The starting design was an antibody Fv modelled against a four helix bundle protein from the Bacteroidota/Chlorobiota group, lying across the target's helices and adjoining loops.

Target: MAESIIAVKSYSFALRMIKLYKHLQKEQREFYVLTKQVLRSGTSIGANVEEALGSPSGADFRNKLTVALKEARETSYWLRLLKDSEIISLTSFNSIHAECQELIKILKSIILTSKKNDKKGLTPSTQDSELKTQD

Starting Fv: VH: EVQLVQSGAEVKKPGESLKISCKGSGYDFSSSVLGWVRQMPGKGLEWMGMINPVSSETYYSEKFKVQVTISADKSISTAYLQWSSLKASDTAMYYCARVVPKGFVAVYYWGQGTLVTVSS VL: DIVMTQTPLSLSVTPGQPASISCRSSQSSRGISSSSYLHWYLQKPGQSPQLLIYEASNRESGVPDRFSGSGSGTDFTLKISRVEAEDVGVYYCMQRGPSSDTFGQGTKVEIK

Folding the sequences together gives this model.
């Protein structure tokens, strides 16, 4: 029952997206549609990670994490639009975007390791415990 | 414990090169943006720029854009500030600061500073 | 280019008395009102700056409730309801912008 790093980080990121949403909802109504897209995609990363942790097979595990990866890439796109449109500050953008980019990196690594471990017959829970990007 | 530890004080002559360092420990260096701030003797704080270690993208204040180079080596959790040719006007305290999330926004938490003295 | 102007630049305060520091931005952040991007840092003598107030009005952990921040748009205020000896140092406002961060000039607070 090792704690999953991707689950912790994706949950923390989702909470930060909710705070971004609340901030933008107060400031400019004209960006409402974009703000909703960022919230939806940003919170979906962790939701799909949560689903993957309950997967019965390596293939299903990777499928669910691939959806999480797609959501993370979409979120990265929306965040860049917010920055390039000067809706959020450079430093705040980089702080959030670094978290998003790290999620992308971790998800790619887990999916790759899961493929290698299927050739060895390892389970998804073993794969999660092997994927520590930092101490 | 979370720490930013900067390299020691430097005494240099005009025209010399210099590379000072900022080592992060106790946190995920690669997920945390790091900025550099100058404080000239008796003066206030000036934002110089920052680096996103995940992407290696760097950003500079227009004042410092051609004066210094910001870089990082993720393998040793270290960021750098570098001059190719120092001037006496570069005499200052230089702080690195990590960019730490506070809700949506982010704030600076600071290293101890590196004093650079450039005199002939 | 955003310019942050602090007033006063120096303050000498009798212990126990209030202090008030003003910070004015030459412009608001584009697209949104910028209280979320305005922070206050304290640099005590011989020390690195430390976070005091974030998002104009939120105290950092461990900061006494005698410190309060307020303001919006281009005008912000830091107040100390009763100045104590440990409050001496230089107070900086800082505004995040679309391409850079900008500090005010600093306000030196001393005890008389």
């Amino acid at each position: 029952m090792a704690e999953s790093i991707i689950a912790v980080k994706s949950y923390s990121f989702a909470l930060r997206m909710i705070k971004l949403y609340k901030h933008l909802q107060k400031e400019q109504r004209e960006f409402y549609v974009l703000t909703k897209q960022v919230l939806r995609s940003g919170t979906s990363i962790g939701a799909n990670v949560e689903e993957a942790l309950g997967s019965p097979s390596g293939a299903d595990f990777r499928n669910k994490l691939t959806v999480a990866l797609k959501e993370a890439r979409e979120t990265s796109y929306w965040l860049r639009l917010l920055k390039d449109s000067e809706i959020i500050s450079l430093t705040s953008f980089n702080s959030i975007h670094a978290e998003c980019q790290e999620l992308i990196k971790i998800l790619k690594s887990i999916i790759l390791t899961s493929k290698k471990n299927d050739k060895k017959g390892l389970t998804p829970s073993t794969q999660d415990s092997e994927l520590k990007t930092q101490d | 414990e979370v720490q930013l530890v900067q390299s020691g004080a430097e005494v240099k002559k005009p025209g010399e090169s210099l590379k000072i360092s900022c080592k992060g420990s106790g946190y995920d260096f690669s997920s945390s943006v790091l900025g550099w701030v100058r404080q000239m003797p008796g003066k206030g704080l000036e934002w110089m720029g920052m680096i996103n270690p995940v992407s290696s993208e760097t950003y500079y204040s227009e004042k410092f854009k051609v004066q210094v180079t910001i870089s990082a080596d993720k393998s040793i959790s270290t960021a750098y500030l570098q001059w190719s040719s120092l001037k006496a006007s570069d005499t200052a305290m230089y702080y690195c600061a990590r960019v730490v999330p506070k809700g949506f926004v982010a704030v600076y938490y600071w290293g101890q500073g590196t004093l650079v003295t450039v005199s002939s | 280019d955003i310019v942050m102007t602090q007033t006063p630049l120096s303050l000498s305060v009798t212990p126990g008395q209030p202090a008030s520091i003003s910070c004015r931005s030459s412009q608001s952040s584009r697209g949104i009102s910028s209280s979320s991007y305005l922070h206050w840092y304290l640099q005590k003598p011989g020390q690195s700056p430390q976070l005091l107030i974030y998002e104009a009005s939120n105290r950092e952990s461990g900061v006494p409730d005698r410190f309060s921040g307020s303001g919006s748009g281009t005008d912000f205020t830091l107040k100390i309801s009763r100045v104590e000896a440990e409050d001496v140092g230089v107070y900086y406002c800082m505004q995040r912008g679309p391409s850079s961060d900008t500090f005010g000039q600093g306000t030196k607070v001393e005890i008389k």

With each chain numbered sequentially, heavy-chain Phe104 in CDR-H3 rested among target Lys19, Leu20, His23, Ile88 and Ile96, while that loop's backbone hydrogen-bonded to target Arg16. CDR-H2 covered the surface around target Asn94, CDR-L3 held target Leu90 and Thr91, and CDR-L1 reached target Gln28 and Ile87. All structures and effects here were computed, not measured in experiments.

The first mutant, heavy-chain S30T with light-chain P98S, was predicted to bind far worse than the start, which remained the template. The new threonine only grazed target Glu102 and Lys105, and the serine touched target Glu86 as proline had. Elsewhere, heavy-chain Tyr59 lost its hydrogen bond to target Asn94. Removing proline may also have loosened CDR-L3, but the two effects could not be separated.

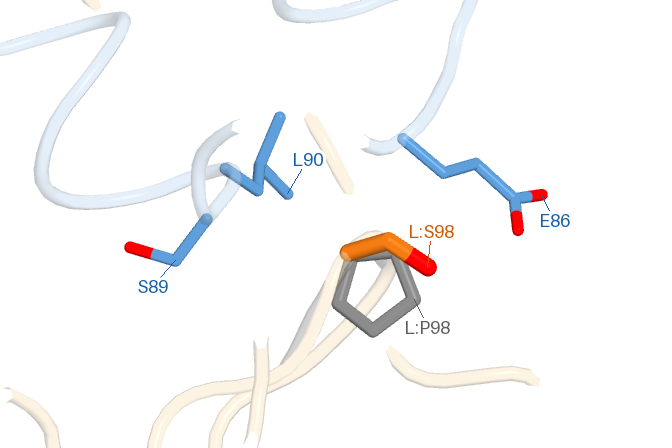
Light-chain P98S near target Glu86, Ser89 and Leu90, with the old side chain gray, the new one orange and target residues blue. Dashes in these pictures mark polar contacts in a single prediction; the text goes by what most predictions agree on, which may be fewer bonds.

Light-chain G97I with D101P was computed to be strongly unfavorable. In the template, the glycine shared a backbone hydrogen bond with target Leu90, and the aspartate bonded to target Thr91. The mutant could not be placed reliably. Plausibly, a branched side chain and a rigid proline were incompatible with the loop shape that presented those bonds.

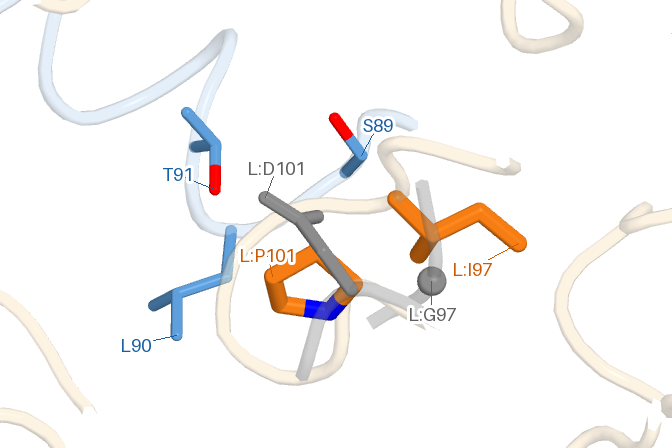
Light-chain G97I and D101P, overlaid on the earlier pose, by target Ser89, Leu90 and Thr91.

Light-chain G31T with I32L was predicted to bind better, and this mutant became the template. Glycine had offered target Gln28 only a backbone hydrogen bond, whereas threonine both bonded to it and packed against it and Ile87. Leucine exchanged isoleucine's contact with target Ile87 for Glu86, Ile88 and Ser89. Light-chain Ser34 also gained contact with target Glu27. Broader coverage probably outweighed the lost bond between light-chain Tyr37 and the target Ser89 backbone.

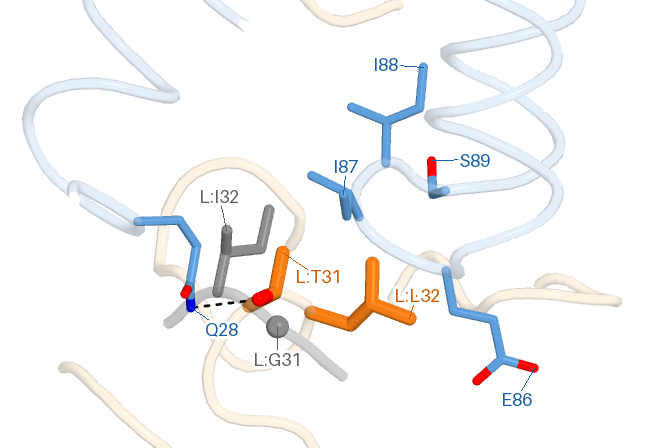
Light-chain G31T and I32L by target Gln28 and Glu86 through Ser89, with the old binder overlaid on the new pose.

Heavy-chain S31T with V105I was computed to be roughly neutral and was not kept. Threonine leaned on target Glu102, which serine had only brushed, but isoleucine lacked valine's backbone hydrogen bond to target Arg16. Heavy-chain Asn52 also lost a bond to the target Asn94 backbone. Gains and losses may have cancelled.

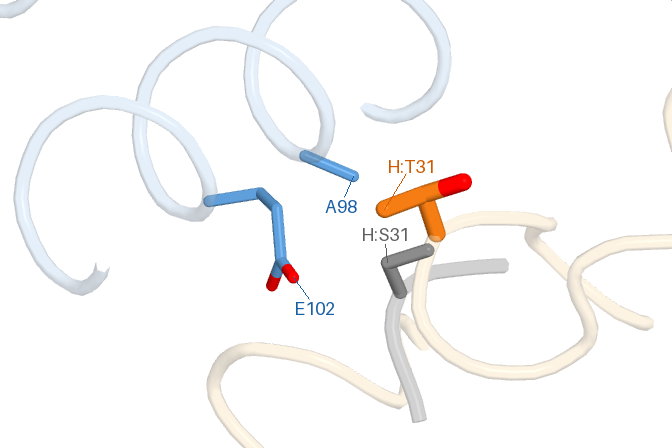
Heavy-chain S31T beside target Ala98 and Glu102.

Heavy-chain P53L and light-chain S29N together were predicted to stabilize the complex, and both entered the template. Serine had hardly reached target Glu86, while the longer asparagine hydrogen-bonded to its backbone. That bond was a plausible source of the gain, which came despite heavy-chain Phe104 losing contact with target Ile88 and Ser92. Heavy-chain position 53 had no consistent target contact before or after, leaving its contribution unexplained.

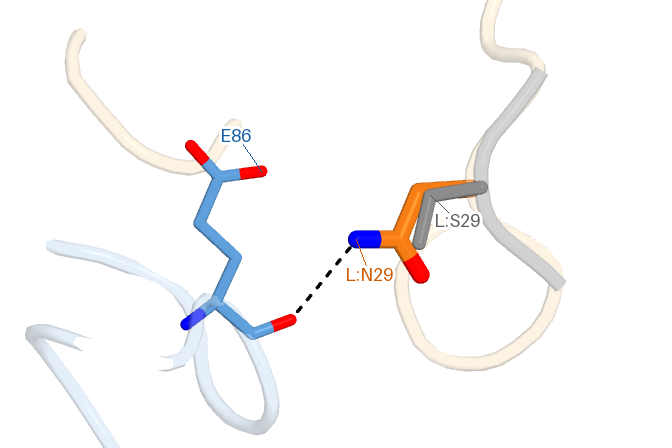
Light-chain S29N beside target Glu86.

On this template, heavy-chain A106D with light-chain D101N was predicted to destabilize the complex severely. Where alanine had made only glancing contacts, aspartate formed a salt bridge with target Arg16 and a hydrogen bond to Ser95. However, heavy-chain Gly103 and Val105 lost their backbone bonds to that arginine, and the light-chain asparagine failed to keep the bond to target Thr91. The new charge pair apparently could not repay these losses.

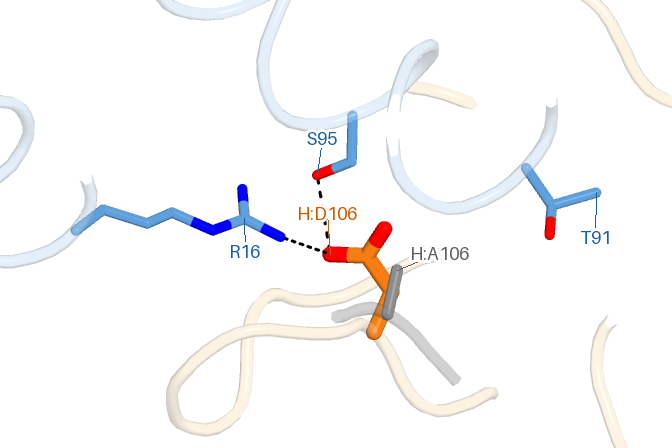
Heavy-chain A106D with target Arg16, Thr91 and Ser95.

The mutant carrying heavy-chain V33M and P101E was predicted to bind much worse. Valine had lain against target Asn94 and proline against target Arg16, and no trustworthy pose emerged once they were replaced. Glutamate can pair with arginine, but the proline may have mattered more for holding CDR-H3 in shape.

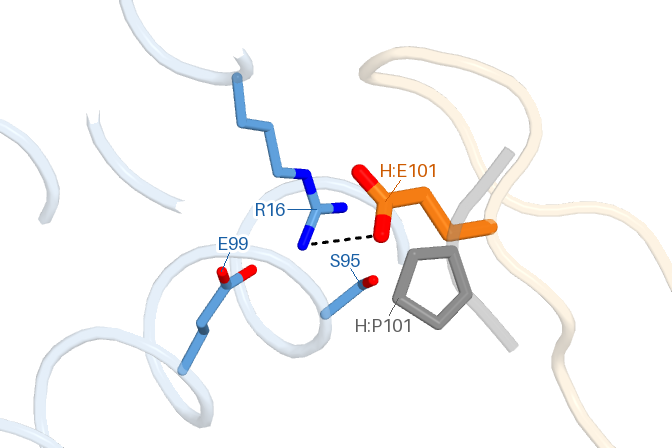
Heavy-chain P101E near target Arg16, Ser95 and Glu99.

Combining heavy-chain F104Y and Y108R was computed to be highly unfavorable. Tyr104 retained phenylalanine's packing with target Leu20 and His23 but not Lys19, and heavy-chain residues 103 to 105 all lost their backbone bonds to target Arg16. The new arginine gave up a faint contact with target Thr91. Perhaps the added hydroxyl fitted this largely nonpolar patch poorly and displaced the loop, though either substitution could have been responsible.

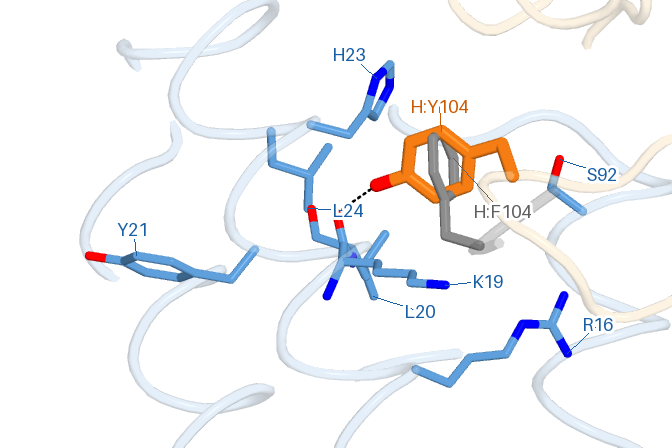
Heavy-chain F104Y among target Arg16, Lys19, Leu20 and His23.

Heavy-chain Y59Q with A106W was predicted to destabilize the complex greatly. The tyrosine had covered target Leu90 and Asn94, and the alanine had sat just within reach of target Arg16, Ser92 and Ser95. With no dependable pose for the mutant, lost aromatic packing and crowding by tryptophan were only possible explanations.

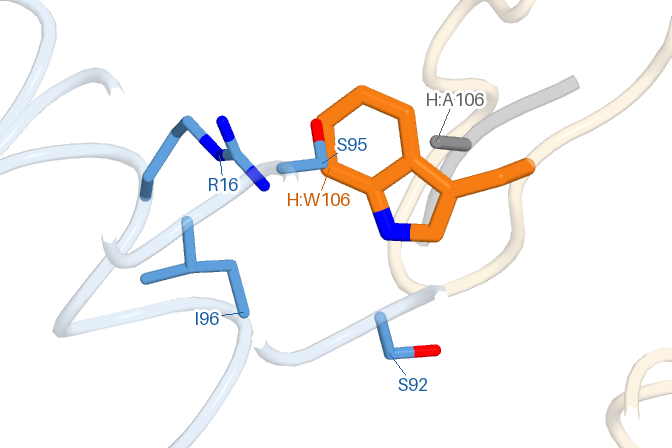
Heavy-chain A106W near target Arg16, Ser92, Ser95 and Ile96.

Much worse binding was predicted for heavy-chain A106L with light-chain S34K. Lysine turned serine's marginal contact with target Glu27 into a salt bridge, but leucine found no lasting contact, and heavy-chain Phe104 and Val105 lost their backbone bonds to target Arg16. Enlarging the alanine may again have disturbed CDR-H3.

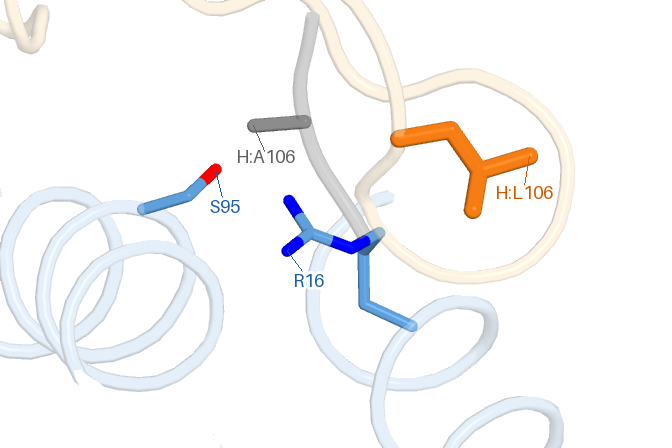
Heavy-chain A106L near target Arg16 and Ser95.

Heavy-chain V33A with light-chain Y37R was computed to be very unfavorable. Alanine no longer reached target Asn94, and arginine traded tyrosine's packing against target Ser89 for a hydrogen bond to the Ile87 backbone. Light-chain Asn29 lost its bond to target Glu86, as did heavy-chain Ser31 to target Glu102. The new bond seemed a poor exchange for the established fit.

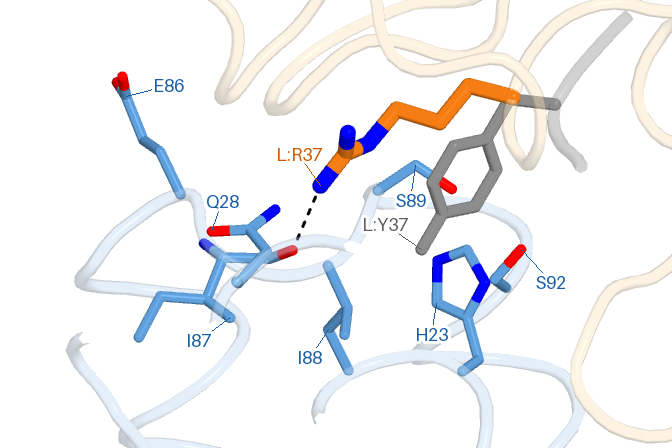
Light-chain Y37R with target His23, Gln28 and Glu86 through Ser89.

With heavy-chain S31R and light-chain R30D, the Fv was predicted to bind worse. The new arginine replaced serine's hydrogen bond to target Glu102 with packing and a salt bridge. The aspartate lost a slight contact with target Gln28, and neighboring light-chain Asn29 let go of the target Glu86 backbone. The cost may therefore have arisen in CDR-L1.

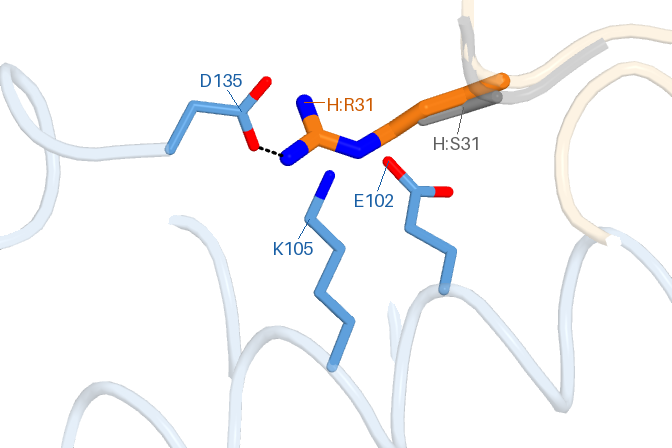
Heavy-chain S31R with target Glu102, Lys105 and Asp135.

Heavy-chain V33M with light-chain R96S left predicted binding about unchanged, so the template stayed. Methionine kept valine's contact with target Asn94 and added Ser95, while serine only skimmed target Ser89 and Thr91, where arginine had packed. Tolerance of methionine here suggested that P101E had been the main problem in the earlier pair, although neither was tested alone.

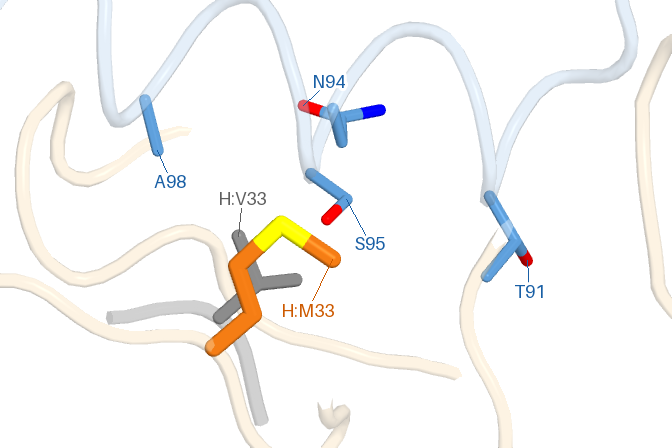
Heavy-chain V33M by target Thr91, Asn94, Ser95 and Ala98.

Pairing heavy-chain A106L with light-chain T31S was predicted to destabilize the complex sharply. The mutant had no reliable placement. Serine lacked the methyl group that may have helped threonine pack against target Gln28 and Ile87, but replacing the alanine near target Arg16 was at least as suspect, given the other mutants at that position.

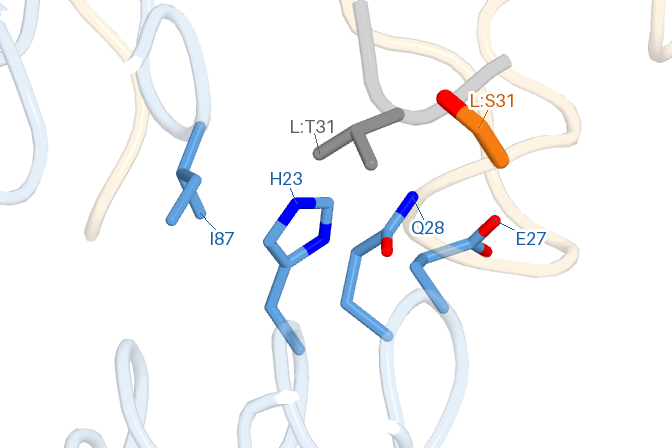
Light-chain T31S, overlaid on the earlier pose, near target His23, Glu27, Gln28 and Ile87.

Heavy-chain S31D with G103L was computed to be unfavorable. Aspartate put a negative charge against target Glu102, where serine had hydrogen-bonded. Leucine lost glycine's backbone bond to target Arg16 and merely brushed that residue and Lys19. Both charge repulsion and an altered loop conformation could have contributed, despite added packing between heavy-chain Phe104 and target Ile96.

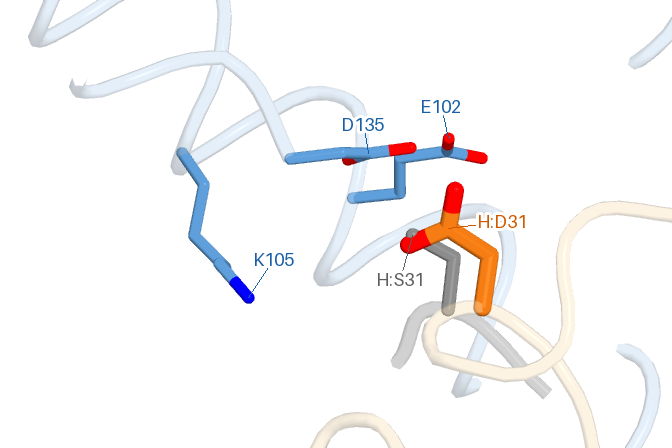
Heavy-chain S31D with target Glu102, Lys105 and Asp135.

The best design overall carried heavy-chain P53L and light-chain S29N, G31T and I32L. It was predicted to bind far better than the start, with a confidently modelled interface.

Final Fv: VH: EVQLVQSGAEVKKPGESLKISCKGSGYDFSSSVLGWVRQMPGKGLEWMGMINLVSSETYYSEKFKVQVTISADKSISTAYLQWSSLKASDTAMYYCARVVPKGFVAVYYWGQGTLVTVSS VL: DIVMTQTPLSLSVTPGQPASISCRSSQSNRTLSSSSYLHWYLQKPGQSPQLLIYEASNRESGVPDRFSGSGSGTDFTLKISRVEAEDVGVYYCMQRGPSSDTFGQGTKVEIK

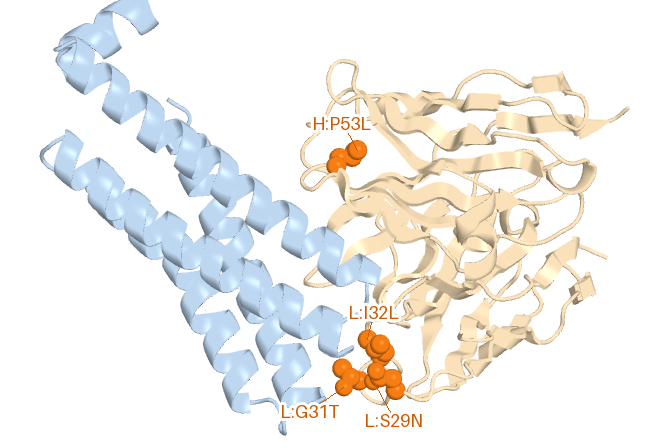
The whole final complex, with the target pale blue, the binder pale orange and side chains that differ from the start as orange spheres.

The predictions favored a CDR-H3 whose backbone at heavy-chain positions 103 to 105 hydrogen-bonded to target Arg16, with phenylalanine at 104 against target Lys19, Leu20 and His23. Heavy-chain Pro101, Gly103 and a small Ala106 appeared to support that arrangement. Around target Leu90, Thr91 and Asn94, the preferred design used hydrophobic or aromatic packing from heavy-chain Val33, Met50 and Tyr59, plus hydrogen bonds from heavy-chain Asn52 and light-chain Gly97 and Asp101. Along the target's loops, the predictions favored modest enlargements in CDR-L1: an amide at light-chain 29, threonine at 31 and leucine at 32.

Because substitutions came in pairs, the warnings about individual positions were inferences. The predictions argued against enlarging heavy-chain Ala106, replacing the contacting glycines and prolines of either CDR3, or setting an acidic residue at heavy-chain 31 opposite target Glu102. They also discouraged designing for salt bridges at the expense of existing backbone hydrogen bonds, since every mutant that made this trade was predicted to bind worse.